Substitutions in an antibody Fv against an SH2 domain-containing protein

The target is an SH2 domain-containing protein from a placental mammal (Boreoeutheria). The site spans a helix, a neighbouring strand and several loops, and mixes charged side chains with aromatic and aliphatic ones.

Target sequence: MSSARFDSSDRSAWYMGPVSRQEAQTRLQGQRHGMFLVRDSSTCPGDYVLSVSENSRVSHYIINSLPNRRFKIGDQEFDHLPALLEFYKIHYLDTTTLIEPAPRYARALPDRGGRSRTGSVQECLYRGVGRA

Starting Fv: VH: EVQLVQSGAEVKKPGSSVKVSCKASGYIFEDGFMHWVRQAPGQGLEWIGEIDPEFGITKYNQKFKDRATLTVDKSTSTAYMELSSLRSEDTAVYYCAREPDGTISKALDVWGQGTLVTVSS VL: DIQMTQSPSSVSASVGDRVTITCKASQSVGNNLAWYQQKPGKSPKLLIYKANKLASGVPSRFSDSGSGTDFTLTISSLQPEDFATYFCQQAFSGIWTFGGGTKVEIK

Folding the sequences together gives this model.
């Protein structure tokens, strides 16, 4: 049974666009377990990142775009982002499911310009749960 | 190859502090969490805490939160654990250990060689 | 905190034996369980993570079964290099806890 309190078909509730990793960290740090947002990857154009508050951490999971508008996160493939979110309403990422999206009201912070080694163009097809 | 190399053994008096270093190599230091775990002689493993090297955010085992301090120096890829107000029961091997970014999360895939800290009067 | 109870505390076995070690969590950890091997004077080595995934380079004779609260590490045919102490670990709560360890000794 899902504890989720969001509608995956309402993209504006959970998709935050070009919010940086630093801003996602700031918005989610210290928030309730299972609070999340979806953002653009700053290092892999066309990819997304699922950022999730879990157990006083913020986890960042790369969502790779695949051919035919499909998506991959870890070992899972999905036909579209709402299907990905629906799956994680009832399946654990690491220690949480997706429960509620982060509020949209925070001002964007300046991007700090950091780059993960997993963020190179060739490595944008990242194959697992990890930092973005 | 991923490696964690720790500072050498320490002998300390009760009431003093110790600071153990852990130099990381073979991966991007910010791409994982650094953990500290201790093991008293003949005993099991005890988690002290973790630090996110990217943001400096720490979390501690409640038992240690008033005495342990975890820090990093990103410029040298080095993590530090300081334990204050030492007692004889703090005699243990202290390990740093990496929680990697990616598919192996919530587990410690690379461990330092350990640092014996002996607290004796 | 989630308590991790291992049993037995030790087991005597011969090369070729099937060895099982249990780990019980005081509340559900889902599949968020890892196993470590430690030989005397050495650091722990990760064997299994997320309950049933072998770490790189770990032989297939090591396996885990279970989920939630009850987990079992199995060594299907004990080899000389497998005499060691084994620890389970959870981090599901965000506070990391280890089992008390199980020493596997030569009979």
């Amino acid at each position: 049974m899902s504890s989720a309190r969001f509608d995956s078909s309402d993209r504006s509730a959970w998709y935050m666009g070009p919010v940086s990793r630093q801003e996602a960290q700031t918005r989610l740090q210290g928030q309730r377990h299972g609070m999340f947002l979806v953002r653009d990857s700053s290092t892999c154009p066309g990819d997304y990142v699922l950022s999730v508050s879990e157990n006083s951490r913020v986890s960042h999971y790369i969502i790779n775009s695949l051919p035919n508008r499909r998506f991959k996160i870890g070992d899972q493939e999905f036909d579209h982002l709402p299907a990905l979110l629906e799956f994680y309403k009832i399946h654990y990422l690491d220690t949480t499911t997706l429960i509620e999206p982060a509020p949209r009201y925070a001002r964007a912070l300046p991007d700090r310009g950091g780059r993960s080694r997993t963020g190179s163009v060739q490595e944008c097809l990242y194959r697992g749960v990890g930092r973005a | 190859e991923v490696q964690l190399v720790q500072s050498g053994a320490e002998v300390k008096k009760p009431g003093s502090s110790v600071k153990v270093s852990c130099k990381a190599s073979g991966y991007i230091f910010e791409d994982g969490f650094m953990h500290w775990v201790r093991q008293a002689p003949g005993q099991g493993l005890e988690w002290i805490g973790e630090i996110d090297p990217e943001f400096g955010i720490t979390k501690y085992n409640q038992k240690f939160k008033d005495r342990a301090t975890l820090t990093v120096d990103k410029s040298t890829s080095t993590a530090y654990m300081e334990l204050s107000s030492l007692r004889s029961e703090d005699t243990a091997v202290y390990y740093c250990a990496r929680e990697p970014d990616g598919t192996i999360s919530k587990a410690l895939d690379v461990w330092g060689q350990g640092t014996l800290v002996t607290v004796s009067s | 905190d989630i308590q991790m109870t291992q049993s037995p505390s030790s087991v005597s076995a011969s090369v070729g034996d099937r060895v099982t070690i249990t780990c019980k969590a005081s509340q559900s950890v889902g599949n968020n369980l890892a196993w470590y091997q430690q030989k005397p004077g050495k650091s722990p080595k990760l064997l299994i993570y997320k309950a049933n995934k072998l770490a790189s380079g770990v032989p297939s004779r090591f396996s885990d079964s279970g989920s939630g609260t009850d987990f079992t590490l199995t060594i299907s045919s004990l080899q000389p290099e497998d005499f060691a102490t084994y620890f389970c670990q959870q981090a599901f709560s965000g506070i990391w806890t280890f089992g008390g360890g199980t020493k596997v000794e030569i009979k």

Nothing here rests on measurement: every structure and outcome is a computed prediction. Numbering runs sequentially along each chain, and antibody residues are labelled heavy or light.

In the starting model, target Arg57 lies against heavy Phe33 and forms salt bridges with heavy Glu50 and Glu99. At the target helix, heavy Glu54 pairs with target Arg21, while heavy Phe55 covers target Gln22 and Gln25. Heavy Lys106 and the light chain meet the target loop running from Tyr92 to Thr95. Each step is built on and compared with the best design so far, called the reference.

Step 1. Heavy Phe33Ser, in CDR-H1, is predicted to destabilize the complex severely. The phenyl ring lies against target Arg57, where an aromatic face can offer both nonpolar contact and cation–π attraction. Serine offers neither, which may explain the loss, although the variant cannot be placed reliably enough to inspect its contacts. The starting design remains the reference.

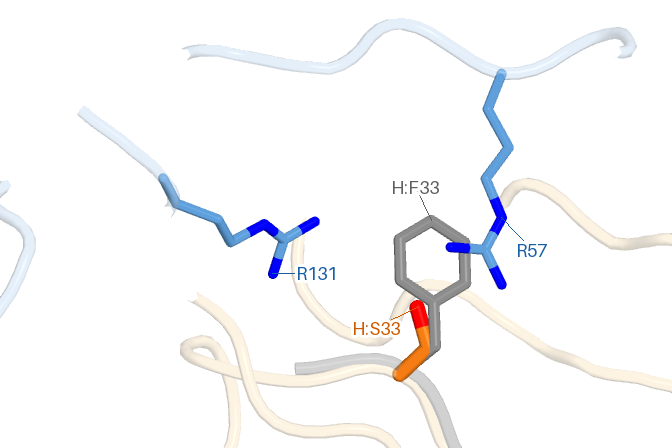
Heavy Phe33Ser laid onto the earlier pose near target Arg57 and Arg131, with the old side chain gray, the new one orange and target residues blue. In every panel, a dashed line is a polar contact in that particular model; the text follows the consensus of the predictions, so the two can differ.

Step 2. Heavy Phe33Tyr with light Phe92Gly is expected to give a much weaker binder. Tyrosine keeps a ring for target Arg57 but adds a hydroxyl, while glycine removes the CDR-L3 side chain that rests on target Tyr92 and Thr95. No trustworthy pose emerges, and the effects of the two substitutions cannot be separated. Neither is kept.

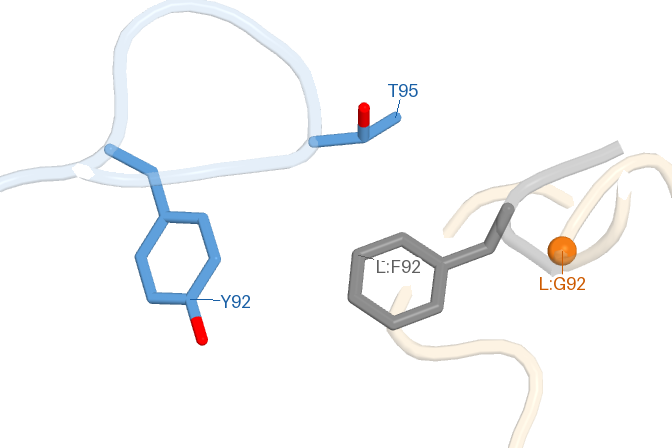
Light Phe92Gly beside target Tyr92 and Thr95.

Step 3. Together, heavy Pro100Met and Asp101Ala in CDR-H3 are expected to enhance affinity greatly. Direct contacts do not explain this: heavy Asp101 only grazes target Tyr126 and Arg131, and neither the proline nor the new residues touch the target consistently. The Fv does move, however. Heavy Ile104 gains contact with target Ile73, and light Lys50 hydrogen-bonds to the backbone of target Leu93. Heavy Lys59 switches its hydrogen bond from target Asn55 to Ser56 and escapes the like charge of target Arg57, while the light Phe92 backbone also lets go of target Asn55. Removing a proline and a charge may allow the loop to settle differently, but the credit belongs to the pair. This design becomes the reference.

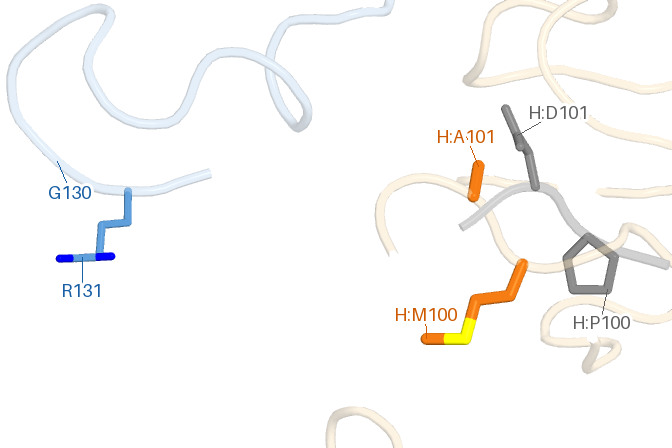
Heavy Pro100Met and Asp101Ala, with target Gly130 and Arg131.

Step 4. Combining heavy Ile104Gln with light Phe92Ile is predicted to be strongly deleterious. In the reference, heavy Ile104 sits in a largely hydrophobic patch formed by target Tyr61, Ile73, Tyr88, Leu93 and Asp94. The polar glutamine reaches only the aspartate. Light Ile92 loses the ring's contacts with target Tyr92 and Thr95, and its backbone bonds to target Asn55. As the pose moves, heavy Ser105 and Lys106 also release target Asp94. Either loss of packing could be responsible, and both substitutions are dropped.

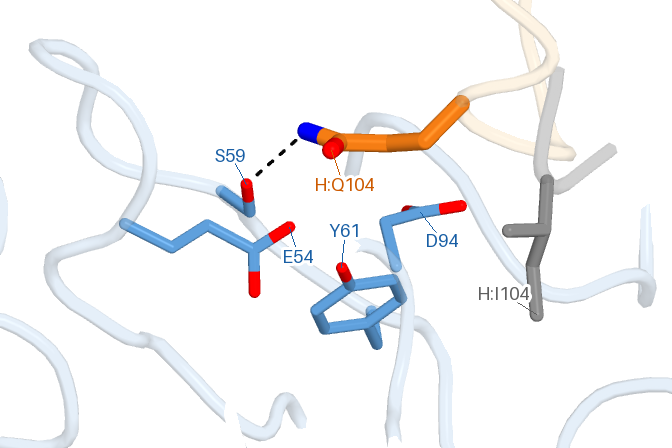
Heavy Ile104Gln, with the old binder laid onto the new pose, and target Glu54, Ser59, Tyr61 and Asp94.

Step 5. Heavy Lys106Phe is expected to reduce affinity sharply. Phenylalanine still touches target Asp94 and Thr95 and removes a positive charge near target Arg57, but it cannot make the lysine's salt bridge to target Glu54. The Fv shifts, pulling heavy Ile104 off target Tyr61 and Ile73. The ion pair appears to be worth more than the nearby repulsion costs, and lysine stays.

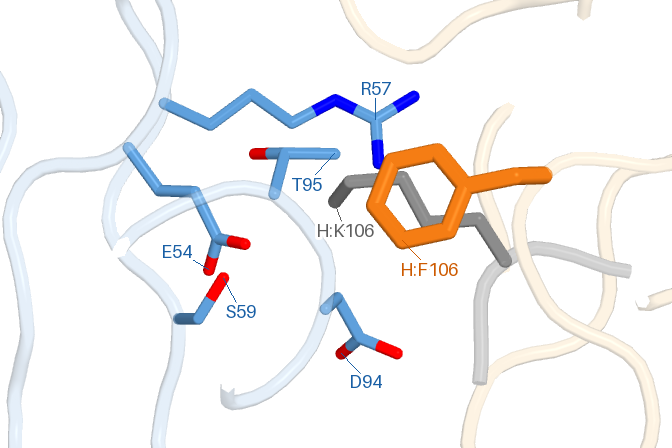
Heavy Lys106Phe among target Glu54, Arg57, Ser59, Asp94 and Thr95.

Step 6. In CDR-H2, heavy Phe55Asp is predicted to destabilize the complex. A ring lying across target Gln22 and Gln25 gives way to a carboxylate hydrogen-bonded to the latter. In the altered pose heavy Asp52 also bonds to target Gln25, but heavy Lys106 loses target Glu54 and Thr95. The new polar contacts probably fail to repay the lost packing and salt bridge. The reference is unchanged.

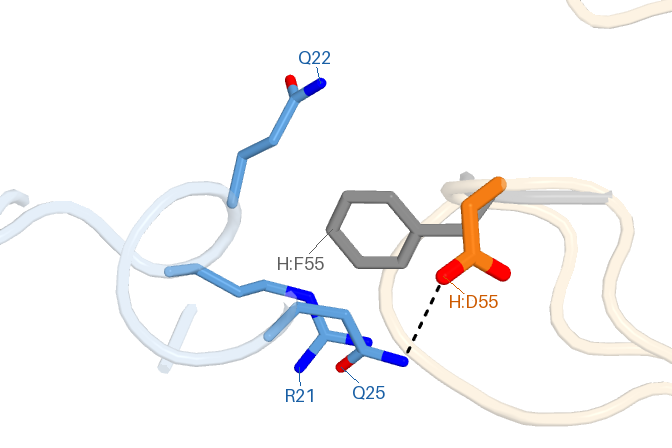
Heavy Phe55Asp next to target Arg21, Gln22 and Gln25.

Step 7. Heavy Glu54Gln is predicted to be roughly neutral. The salt bridge to target Arg21 becomes a hydrogen bond, and the glutamine also touches and hydrogen-bonds to target Thr118. This looks like an even exchange, and the reference keeps its glutamate.

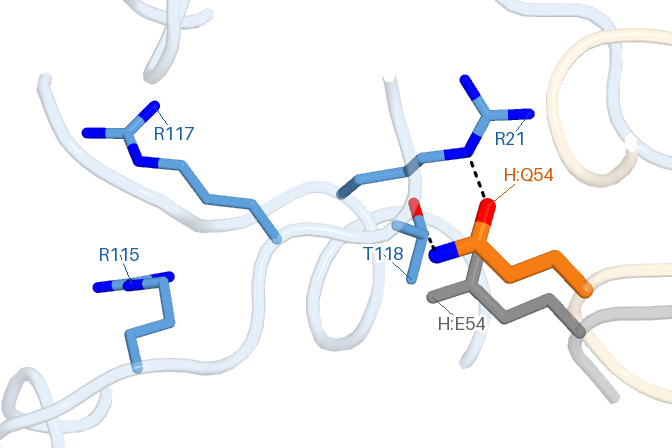
Heavy Glu54Gln with target Arg21, Arg115, Arg117 and Thr118.

Step 8. With light Asn32Tyr in CDR-L1, the Fv is expected to be a far weaker binder. Locally it gains: tyrosine retains the hydrogen bond to the backbone of target Asp94, adds another to that of target Leu93, and leans on target Asp94 and Thr95. Yet the pose changes, and heavy Ile104 loses target Tyr61, Ile73 and Leu93. The bulky ring seems to be accommodated at the expense of CDR-H3 packing. Asparagine is retained.

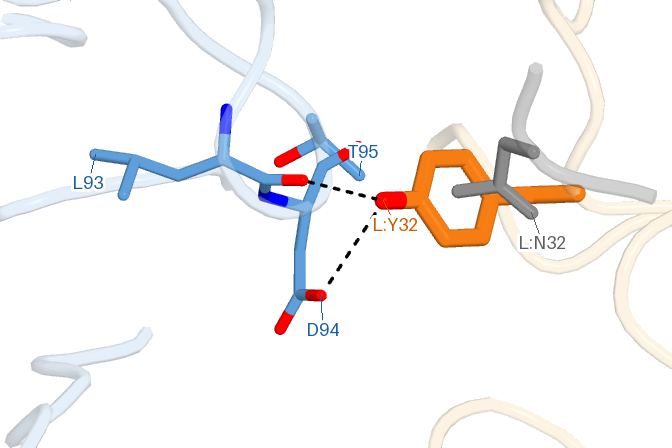
Light Asn32Tyr beside target Leu93, Asp94 and Thr95.

Step 9. Heavy Ile104Leu plus light Phe92Met is predicted to be highly deleterious. Methionine preserves contact with target Tyr92 and Thr95, and its backbone bonds to target Asn55. Leucine, by contrast, makes no lasting contact with the patch that isoleucine occupies. The shifted Fv also loses the salt bridge from heavy Lys106 to target Glu54. Side-chain shape at heavy position 104 is the likelier cause, though this pair cannot establish it. Neither substitution is carried forward.

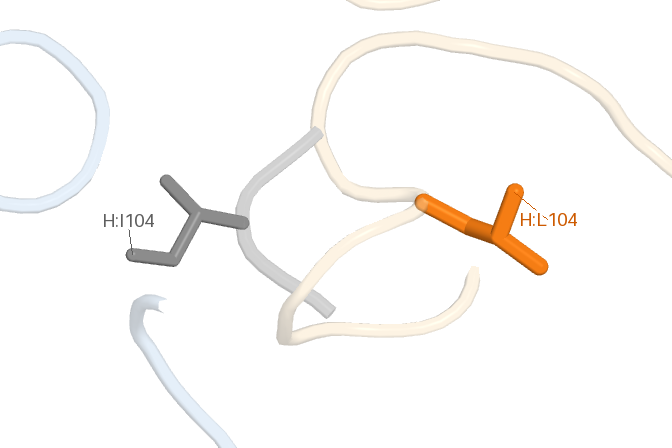
Heavy Ile104Leu, with the old binder laid onto the new pose.

Step 10. Heavy Phe55Leu is expected to leave affinity about the same. Leucine still covers target Gln22 and Gln25 and also reaches target Arg21. The pose adjusts, so that heavy Asp52 replaces heavy Glu54 as that arginine's salt-bridge partner, and light Asn32 loses its bond to target Asp94. Set beside step 6, this suggests that the helix suits a nonpolar side chain, which need not be aromatic. Phenylalanine stays in the reference.

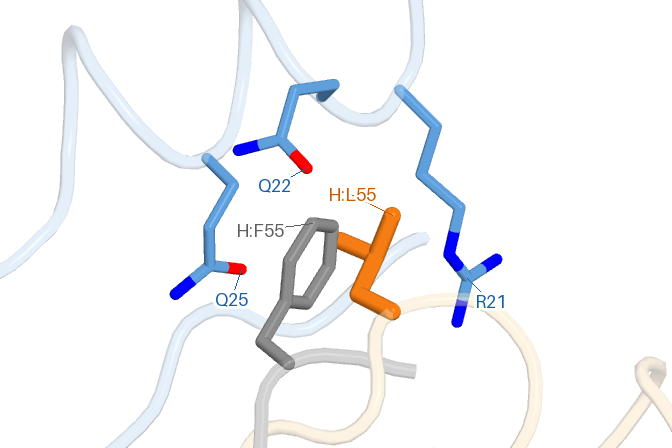
Heavy Phe55Leu with target Arg21, Gln22 and Gln25.

Step 11. Heavy Ile104Pro is predicted to stabilize the complex. Proline keeps target Tyr61, Ile73 and Leu93 while giving up target Tyr88 and Asp94. Elsewhere, target Arg131 comes against heavy Asp31 and forms a salt bridge with heavy Glu54, and heavy Lys106 leaves target Thr95. Since proline touches less of the patch, its advantage may lie in holding the loop in a suitable conformation, or in the new arginine contacts. This design becomes the reference.

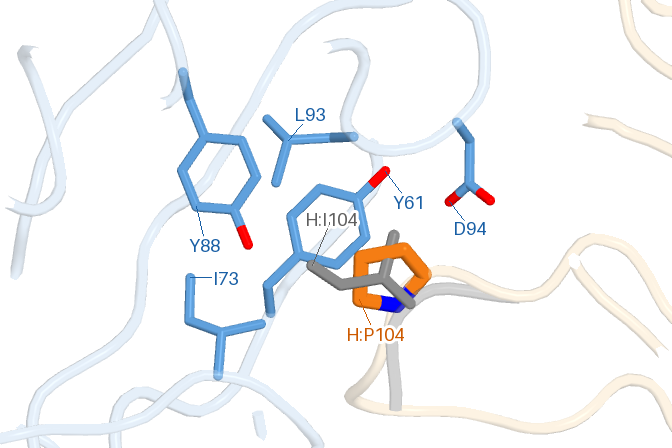
Heavy Ile104Pro among target Tyr61, Ile73, Tyr88, Leu93 and Asp94.

Step 12. Heavy Pro104Leu is expected to reduce affinity drastically. Leucine again finds no stable contact, this time with no accompanying substitution. The pose moves, breaking the main-chain hydrogen bond between heavy Gly102 and target Ile62, as well as the bond from the heavy Ser105 backbone to target Asp94. Light Lys50 gains a salt bridge to that aspartate, apparently too little to compensate. Hydrophobicity alone seems insufficient at this position, and proline is kept.

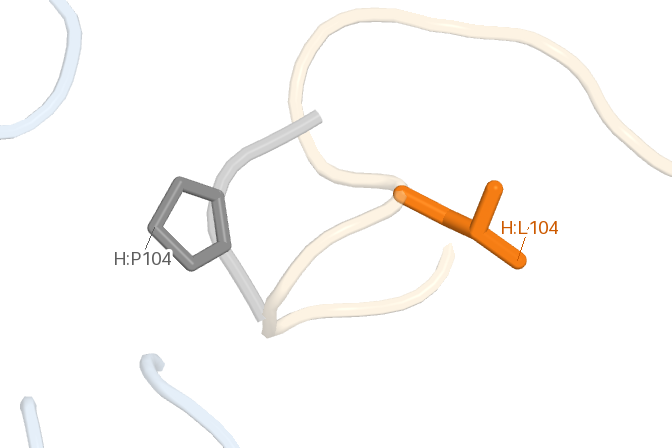
Heavy Pro104Leu, with the old binder laid onto the new pose.

Step 13. Heavy Phe33Pro is predicted to destabilize the complex markedly. Proline only brushes target Arg57, where the phenyl ring lies against it. Heavy Lys59 trades target Ser56 for Asn55, and the light Phe92 backbone bonds to that asparagine too. Together with the serine result, this suggests that the arginine needs a large, probably aromatic, neighbour. The reference stands.

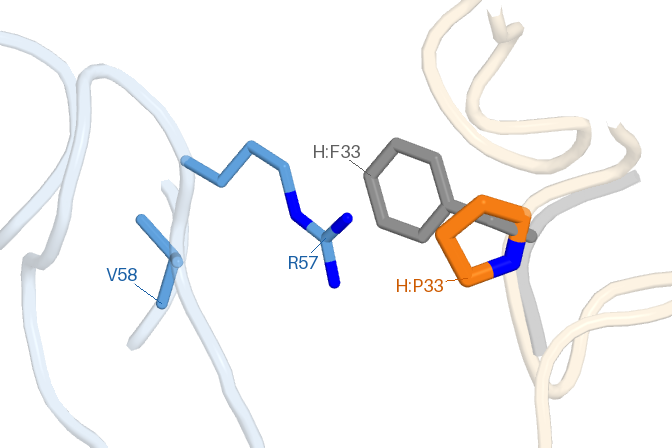
Heavy Phe33Pro beside target Arg57 and Val58.

Step 14. Heavy Glu99Trp, in CDR-H3, is expected to make a much weaker binder. It replaces a salt-bridge partner of target Arg57 with a large, uncharged ring. Lost charge pairing and crowding are both plausible causes, but the modelled pose is too uncertain to distinguish them. Glutamate stays.

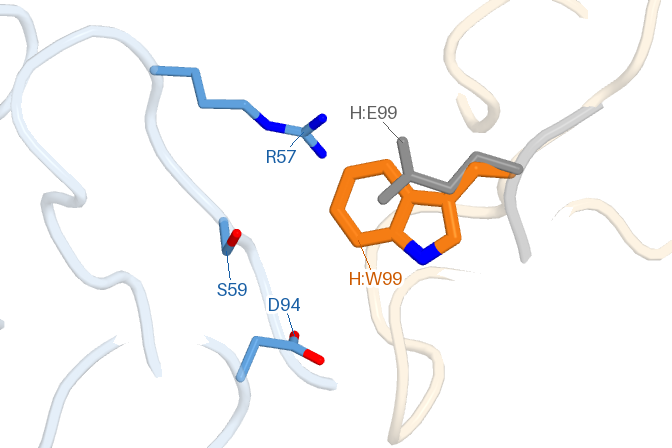
Heavy Glu99Trp laid onto the earlier pose, with target Arg57, Ser59 and Asp94.

Step 15. Heavy Glu54Gln, now made alongside heavy Pro104, is predicted to be essentially neutral. Glutamate pairs with target Arg21 and Arg131, whereas glutamine only hydrogen-bonds to the former. These ion pairs therefore seem to add little net stability, perhaps because water competes for them. The reference does not change.

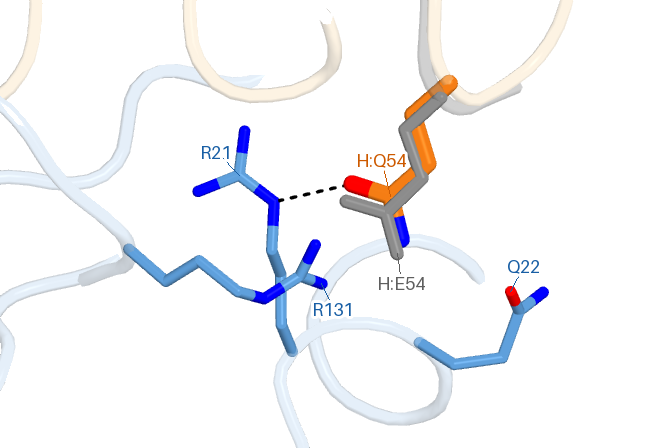
Heavy Glu54Gln with target Arg21, Gln22 and Arg131.

The best design overall is that of step 11, which carries heavy Pro100Met, Asp101Ala and Ile104Pro with an unchanged light chain. It is expected to be a far stronger binder than the starting Fv, and its interface is modelled with confidence.

Final Fv: VH: EVQLVQSGAEVKKPGSSVKVSCKASGYIFEDGFMHWVRQAPGQGLEWIGEIDPEFGITKYNQKFKDRATLTVDKSTSTAYMELSSLRSEDTAVYYCAREMAGTPSKALDVWGQGTLVTVSS VL: DIQMTQSPSSVSASVGDRVTITCKASQSVGNNLAWYQQKPGKSPKLLIYKANKLASGVPSRFSDSGSGTDFTLTISSLQPEDFATYFCQQAFSGIWTFGGGTKVEIK

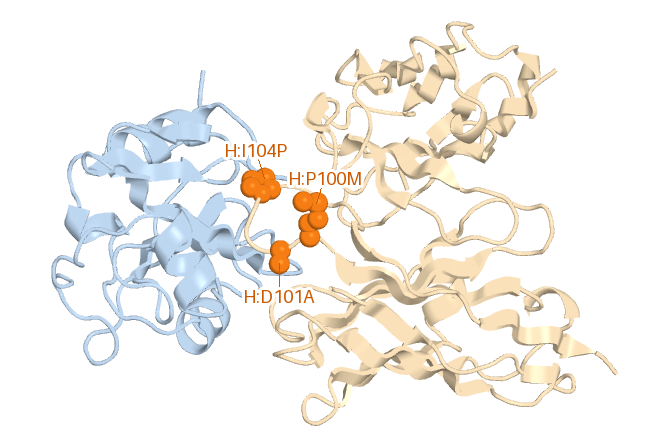
The whole final complex, with the target pale blue, the binder pale orange and the side chains that differ from the start as orange spheres.

For this target, the predictions favor a CDR-H3 that seats heavy position 104 on target Tyr61, Ile73 and Leu93, flanked by backbone hydrogen bonds to target Ile62 and Asp94. Proline does best there, isoleucine also fits, and leucine fails to engage. Methionine and alanine at heavy positions 100 and 101 are favored as a pair, probably through loop shape. The models also prefer phenylalanine at heavy 33 and glutamate at heavy 99 around target Arg57, and lysine at heavy 106 facing target Glu54. Light Phe92 is worth keeping against target Tyr92 and Thr95, though it is never varied alone.

The helix side is more tolerant, accepting glutamate or glutamine at heavy 54 and phenylalanine or leucine at heavy 55. The predictions argue against aspartate at heavy 55, small residues at heavy 33, and aromatic bulk at heavy 99, heavy 106 or light 32. They also disfavor extra local contacts that come at the price of lifting CDR-H3 off its hydrophobic patch.